Reading a minibinder's interface with an FCP1 homology domain

A tyrosine, whose ring offers packing surface and whose hydroxyl can form hydrogen bonds, marks this site on an FCP1 homology domain-containing protein from Pentapetalae plants. Every structure and binding outcome here is a prediction, with no laboratory measurement behind it.

Target sequence: MKRTIILDLDETLVHATTHLPGVKHDFMVMVKMEREIMPIFVVKRPGVTEFLERLGENYKVVVFTAGLEEYASQVLDKLDKNGVISQRLYRDSCTEVNGKYVKDLSLVVGKDLRSALIVNDNPSSYSLQPENGVPIKAFVDDLKDQELLNLVEFLESCYAYEDMRDAVTDLLAN

Starting binder, 80 residues: MVDLRFDNLTKEEAIELMARFIREDAEAYGIPFDERRVRKAARRLVRFILLRSLQGKSPRRIVEAFRESREDIIRELKAR

Predicted starting complex, target first:
């Protein structure tokens, strides 16, 4: 049974804006609002394509976002052209706690929390299973960012652990 | 910071609210403004906030993003 890596979208894999960014955007999506179509410009985090491909070699890759499907599905369609992401969860899968959207990992792995990690720039998103969370700096527009490259090396090392949460404990202890 | 609740405002009302905040910032920084540029910036700010809502950002994250966007808008007003 493959182990699972759960990924956030916005500020983890991409950054989106409603006006032309100061850096070159990688693609655009169109979201229909009440009386207009809103263009959204997307910048990919450096290394995201390689990151997804390397994770997909050994892990089930899931995206879990608080974003609405009509926005996030378009971003993911353009981001994941090779179909590495095997499952997509959107806002309707989140639990709302005090006006915040929280991601319950039991929806993905049931009770087997040893076999999953979640990568999210906002720790409150995984507050129901905090031991499963791998922190990452939020991405906006730093095209020299190496966070995904460093993260994939760590995540590949997690095969050595029977419980992947122990790998996170070791990482944070250092 | 302003508690932005678009479900109680029309889009036009939200634009005017944002325009008021932009005028206040321009006055505070001593930046001359004209209403055409202020209204253009207000529309941009409303779209930015709508995007953060589409992304499911918490109220705190929306306020932080709003402040960053206002700083960008003021920089644009100064540059031109």

That tyrosine is the target's Y71. The binder approaches it with its second helix, touching it through L51 and Q55. Each round makes replacements in the binder and compares the result with the best design so far.

What does F66→M do in the binder's third helix? Predicted affinity increases, and the replacement is kept. Neither side chain touches the target steadily, so the effect is presumably indirect. Binder K57 gains bonds to the target's D10 backbone and D121, while binder R47 loses its salt bridge to E36.

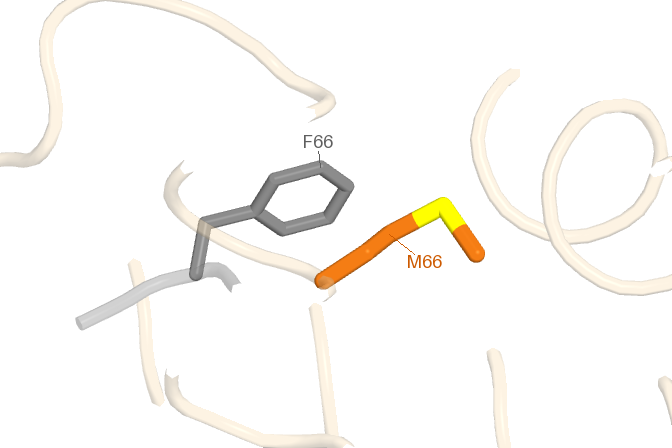
F66→M with no target residue close enough to draw, the old binder overlaid on the new pose; close-ups show old side chains gray, new ones orange and target residues blue. Dashes in these pictures mark polar contacts in a single prediction; only those that persist from model to model count as bonds in the text.

How does L50→H fare in the second helix? It underperforms badly in silico and is dropped. Leucine lay against the target's M33 and M38, whereas the variant cannot be placed reliably. In these surroundings, the more polar ring may be a poor partner for two methionines.

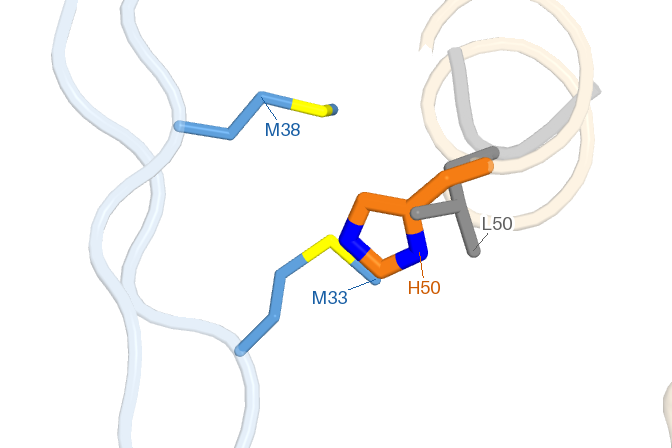
L50→H overlaid on the earlier pose, with target M33 and M38.

What about L50→P, L51→I and L54→V together? By the model, binding becomes far less likely, so all three are discarded. These leucines covered a largely nonpolar stretch of the target, including M33, M38, I40 and Y71, and no dependable pose remains. Proline disrupts helices, and isoleucine and valine suit them less than leucine does, so any could contribute.

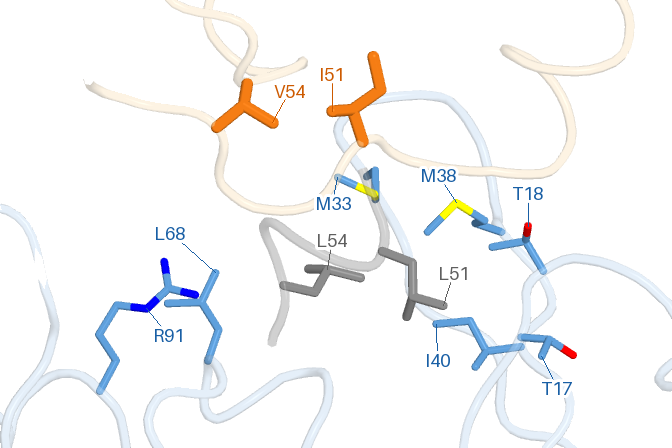
L54→V and L51→I overlaid on the earlier pose, with target T18, M33, I40 and L68.

What happens when R47→A, F48→I, L50→H and R60→E are combined? The design outperforms in silico, and all four carry forward. H50 keeps leucine's contacts with the target's M33 and M38 and adds a hydrogen bond to the K32 backbone. A47 still rests on target T18, I48 only grazes it, and E60 has no steady partner. Binder K11 gains contacts with M33 and E34. Histidine's effect evidently depends on its companions, though no single replacement can take the credit.

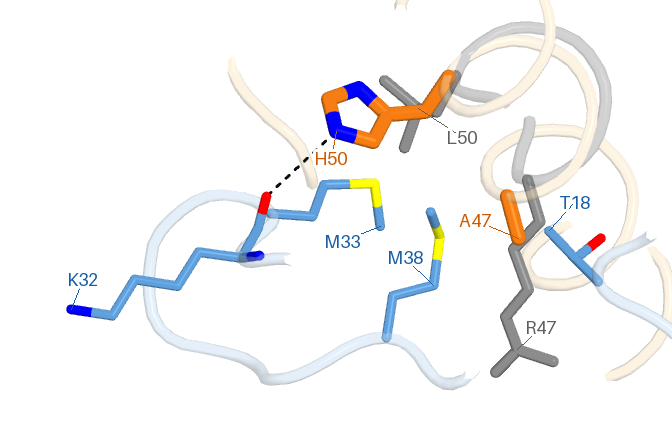
L50→H and R47→A with target T18, K32, M33 and M38.

Where does L51→S lead? Predicted affinity decreases sharply, and leucine stays. It nestled among the target's A16, T17, T18, I40 and Y71, but the serine variant has no reliable placement. A small polar side chain probably leaves that space unfilled.

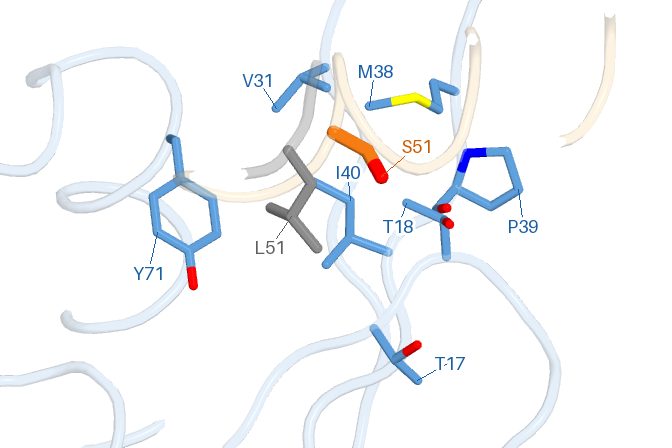
L51→S overlaid on the earlier pose, with target T17, T18, I40 and Y71.

And A42→G, earlier in the same helix? Predicted affinity is about the same, and the replacement is not adopted. Neither residue has a lasting target contact, and any flexibility glycine adds seems to matter little.

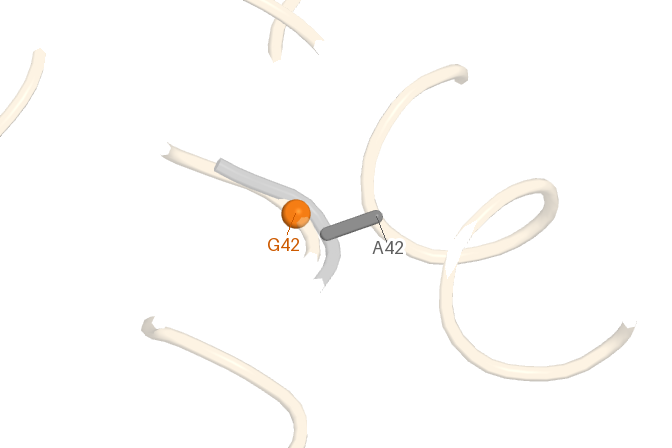
A42→G with no target residue close enough to draw.

What does L51→N bring? The design is much less likely to bind, by the model, and is set aside. No trustworthy pose emerges. Asparagine is nearer leucine's size than serine is, which suggests that the space beside the target's I40 and Y71 needs nonpolar character as well as bulk.

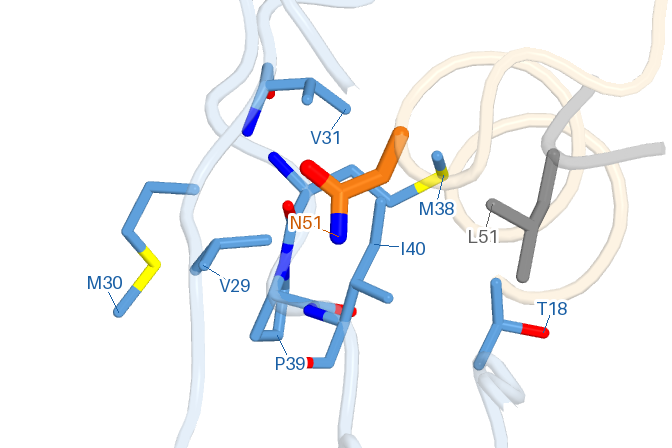
L51→N overlaid on the earlier pose, with target T18, V31, M38 and I40.

How do R52→L, L54→Y and Q55→M work together? They underperform by a wide margin in silico and are dropped. The pose shifts. L52 touches the target's T18 but gives up arginine's hydrogen bond to the A16 backbone, while Y54 preserves the backbone bonds to L68 and R91. M55 packs against A16, I40 and Y71 without glutamine's hydrogen bonds to D10, Y71 and G67. Greasy contacts may not compensate for those polar links.

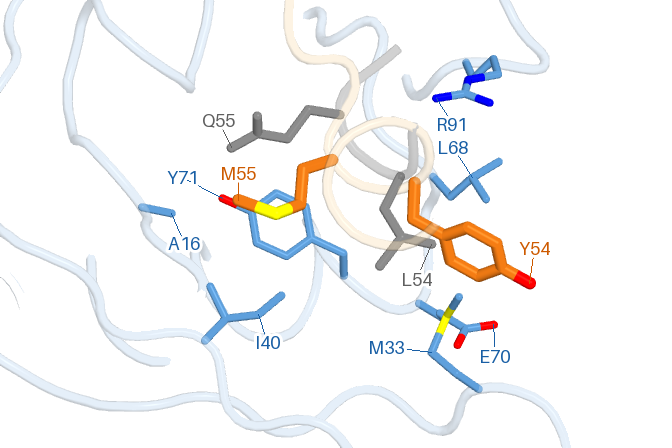
L54→Y and Q55→M with target A16, I40, L68, Y71 and R91.

What follows from K57→S, in the loop after the second helix? Predicted affinity decreases, so lysine remains. Its salt bridge to the target's E11 disappears, and serine finds no steady partner. Binder R52 pairs with E11 instead and other salt bridges form, but binder K11 loses contacts with M33 and E34. A long, positive side chain seems useful at 57.

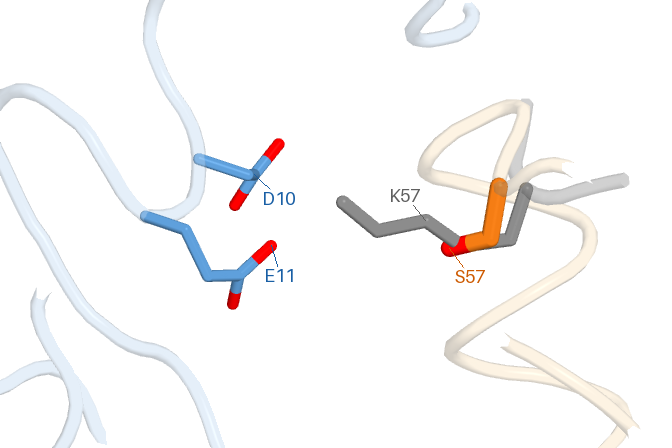
K57→S with target D10 and E11.

What comes of R52→L, S53→Y and K57→R? By the model, this variant is less likely to bind, and it is not kept. R57 maintains the bridge to target E11, and Y53 retains the backbone bond to R91 while touching L68. However, L52 loses the bond to A16, and binder H50 loses its bond to K32. Those losses may outweigh the added packing.

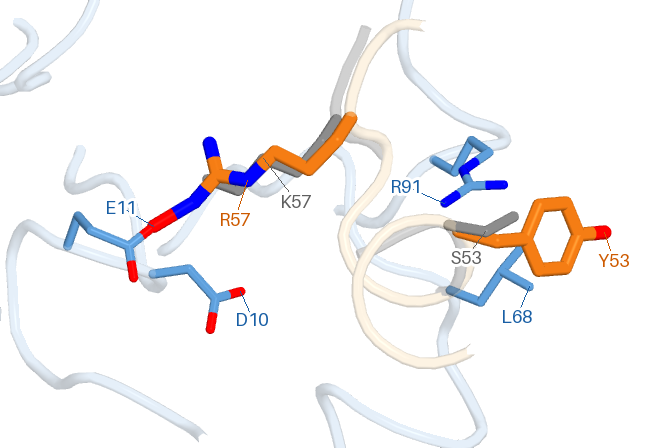
K57→R and S53→Y with target D10, E11, L68 and R91.

How does the binder respond to L51→I, L54→R and Q55→M? Predicted affinity falls steeply, and the set is discarded. All three original residues touched the target's Y71, and the variant has no convincing pose. Placing a charge near target V31 and removing glutamine's polar tip are both plausible causes.

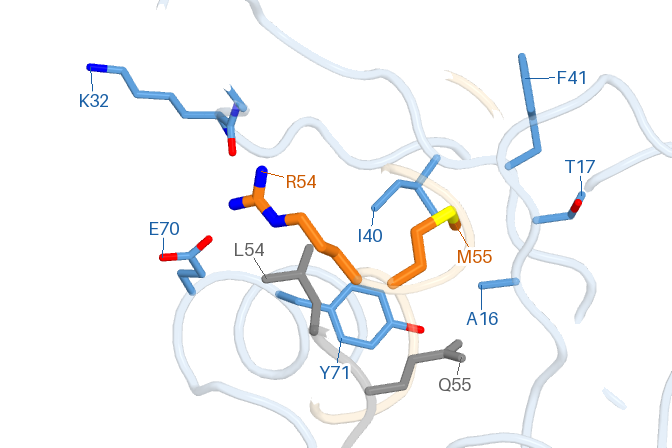
L54→R and Q55→M overlaid on the earlier pose, with target A16, I40, E70 and Y71.

What about R44→E, R52→Q and K57→E? The variant heavily underperforms in silico and is abandoned. It adopts a different pose, with E44 meeting the target's H25, F27 and M28, where arginine had touched H19. The bonds from 52 to A16 and from 57 to E11 vanish. Losing three positive charges and adding two negative ones probably disfavors a site containing D10 and E11.

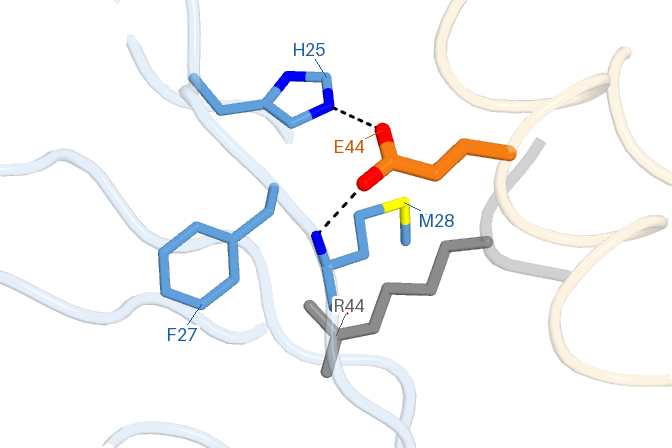
R44→E with target H25, F27 and M28, the old binder overlaid on the new pose.

What results from R44→E, L51→F, S53→A and L54→A? Binding is less likely, by the model, and none is retained. F51 reaches the same target residues as leucine, and both alanines preserve their backbone bonds. But E44 leaves the target's H19, A54 touches M33 in place of V31, E70 and Y71, and binder K11 loses contacts. Phenylalanine appears to fit, though its own effect is not isolated.

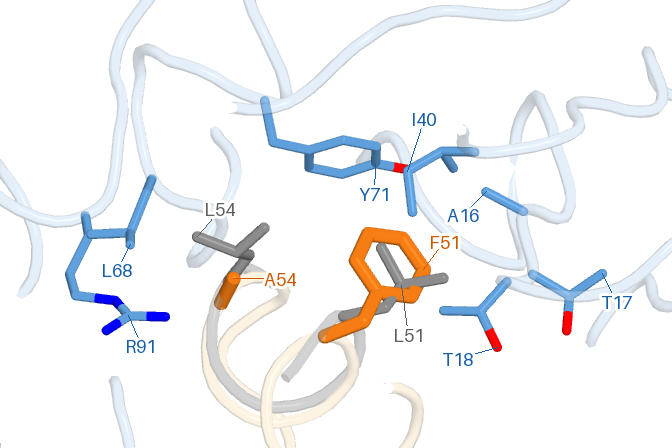
L51→F and L54→A with target A16, T18, I40, L68 and Y71.

How do R52→Y, L54→R and E76→I fare? Predicted affinity decreases greatly, and they are dropped. The variant cannot be positioned with confidence. Binder E76 only brushed the target's H19, so disturbing R52's bond to A16 or L54's packing against V31 and Y71 seems the likelier cause.

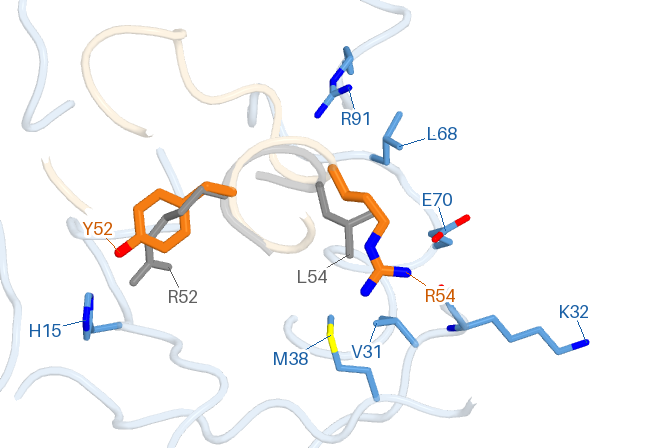
L54→R and R52→Y overlaid on the earlier pose, with target H15, V31, L68 and E70.

What does S53→D do alone? It underperforms severely in silico, leaving serine in place. No reliable pose is found. Serine bonded to the target's R91 through its backbone, as tyrosine and alanine also did, so the contacts do not explain this. Aspartate may weaken the helix or add unwelcome negative charge.

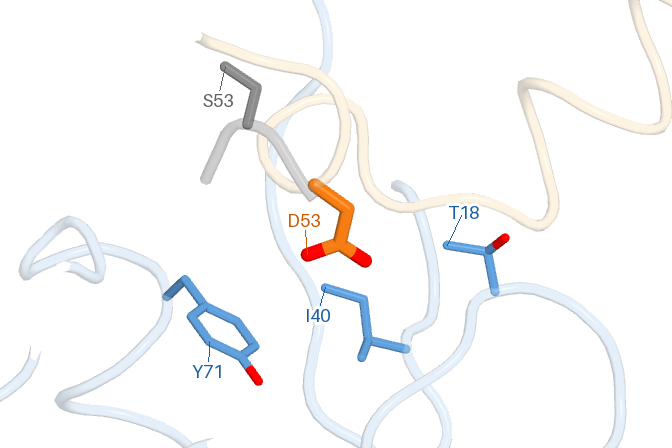
S53→D overlaid on the earlier pose, with target T18, I40 and Y71.

What happens with L4→M, K11→L and D72→E? The design is more likely to bind, by the model, and all three are carried forward. In the first helix, L11 exchanges lysine's salt bridge to target E36 for packing, while keeping the contacts with M33 and E34. Binder A47 also reaches M38. M4 and E72 make no steady contact. Better nonpolar coverage of the methionines may help, but the three effects cannot be separated.

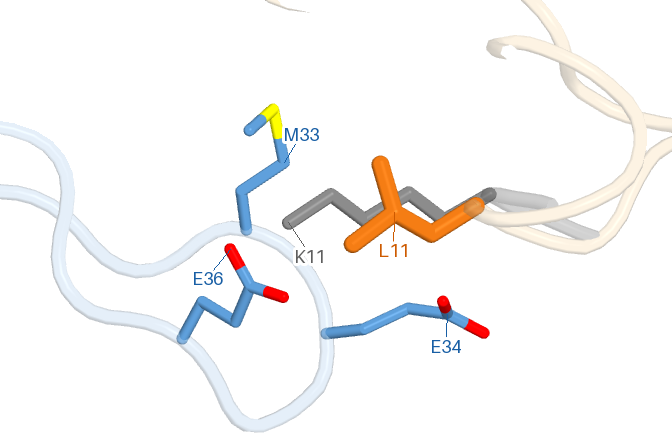
K11→L with target M33, E34 and E36.

Where do L11→P, R52→S, L54→Y and E76→A lead? Predicted affinity drops markedly, and they are discarded. Y54 touches more of the target and hydrogen-bonds to E70, but P11, S52 and A76 have no steady contacts. Binder R43, V46 and H50 also lose interactions with target E36, M33 and K32. Proline may distort the first helix and loosen this side of the interface.

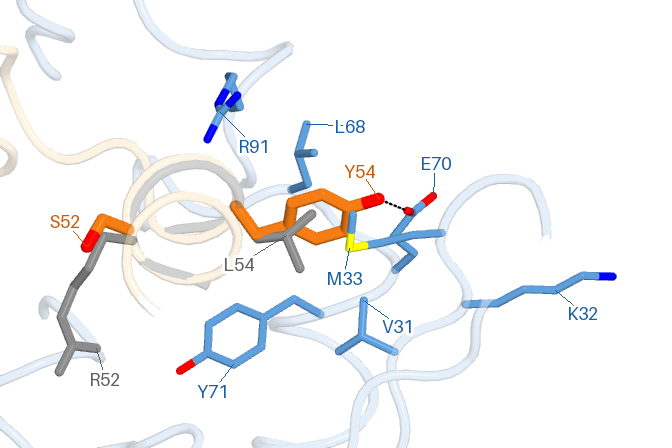
L54→Y and R52→S with target V31, M33, L68, E70 and Y71.

The overall best design carries F66→M, R47→A, F48→I, L50→H, R60→E, L4→M, K11→L and D72→E. It far outperforms the start in silico, with a confidently predicted interface.

Its sequence: MVDMRFDNLTLEEAIELMARFIREDAEAYGIPFDERRVRKAARRLVAIIHLRSLQGKSPERIVEAMRESREEIIRELKAR

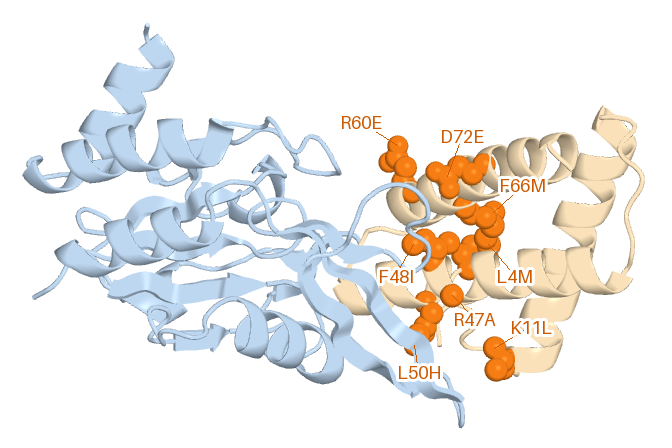
The whole final complex, target pale blue and binder pale orange, with side chains that differ from the start as orange spheres.

For this target, the predictions favor a binder helix with a substantial nonpolar side chain at 51, best supported as leucine, against the target's A16, T17, T18, I40 and Y71. They also favor L54 against V31 and Y71, Q55 bonding to D10, Y71 and G67, and R52 bonding to the A16 backbone, although these three were only replaced in combinations. Positive side chains appear to suit 57, facing target E11, and 43, facing E36. The target's M33 and M38 are well served by binder L11, V46, A47 and H50, with histidine favored only alongside its accompanying replacements. The predictions argue against small polar residues at 51, aspartate at 53 and serine at 57, and more tentatively against arginine at 54, prolines in the contacting helices and swapping positive interface charges for negative ones.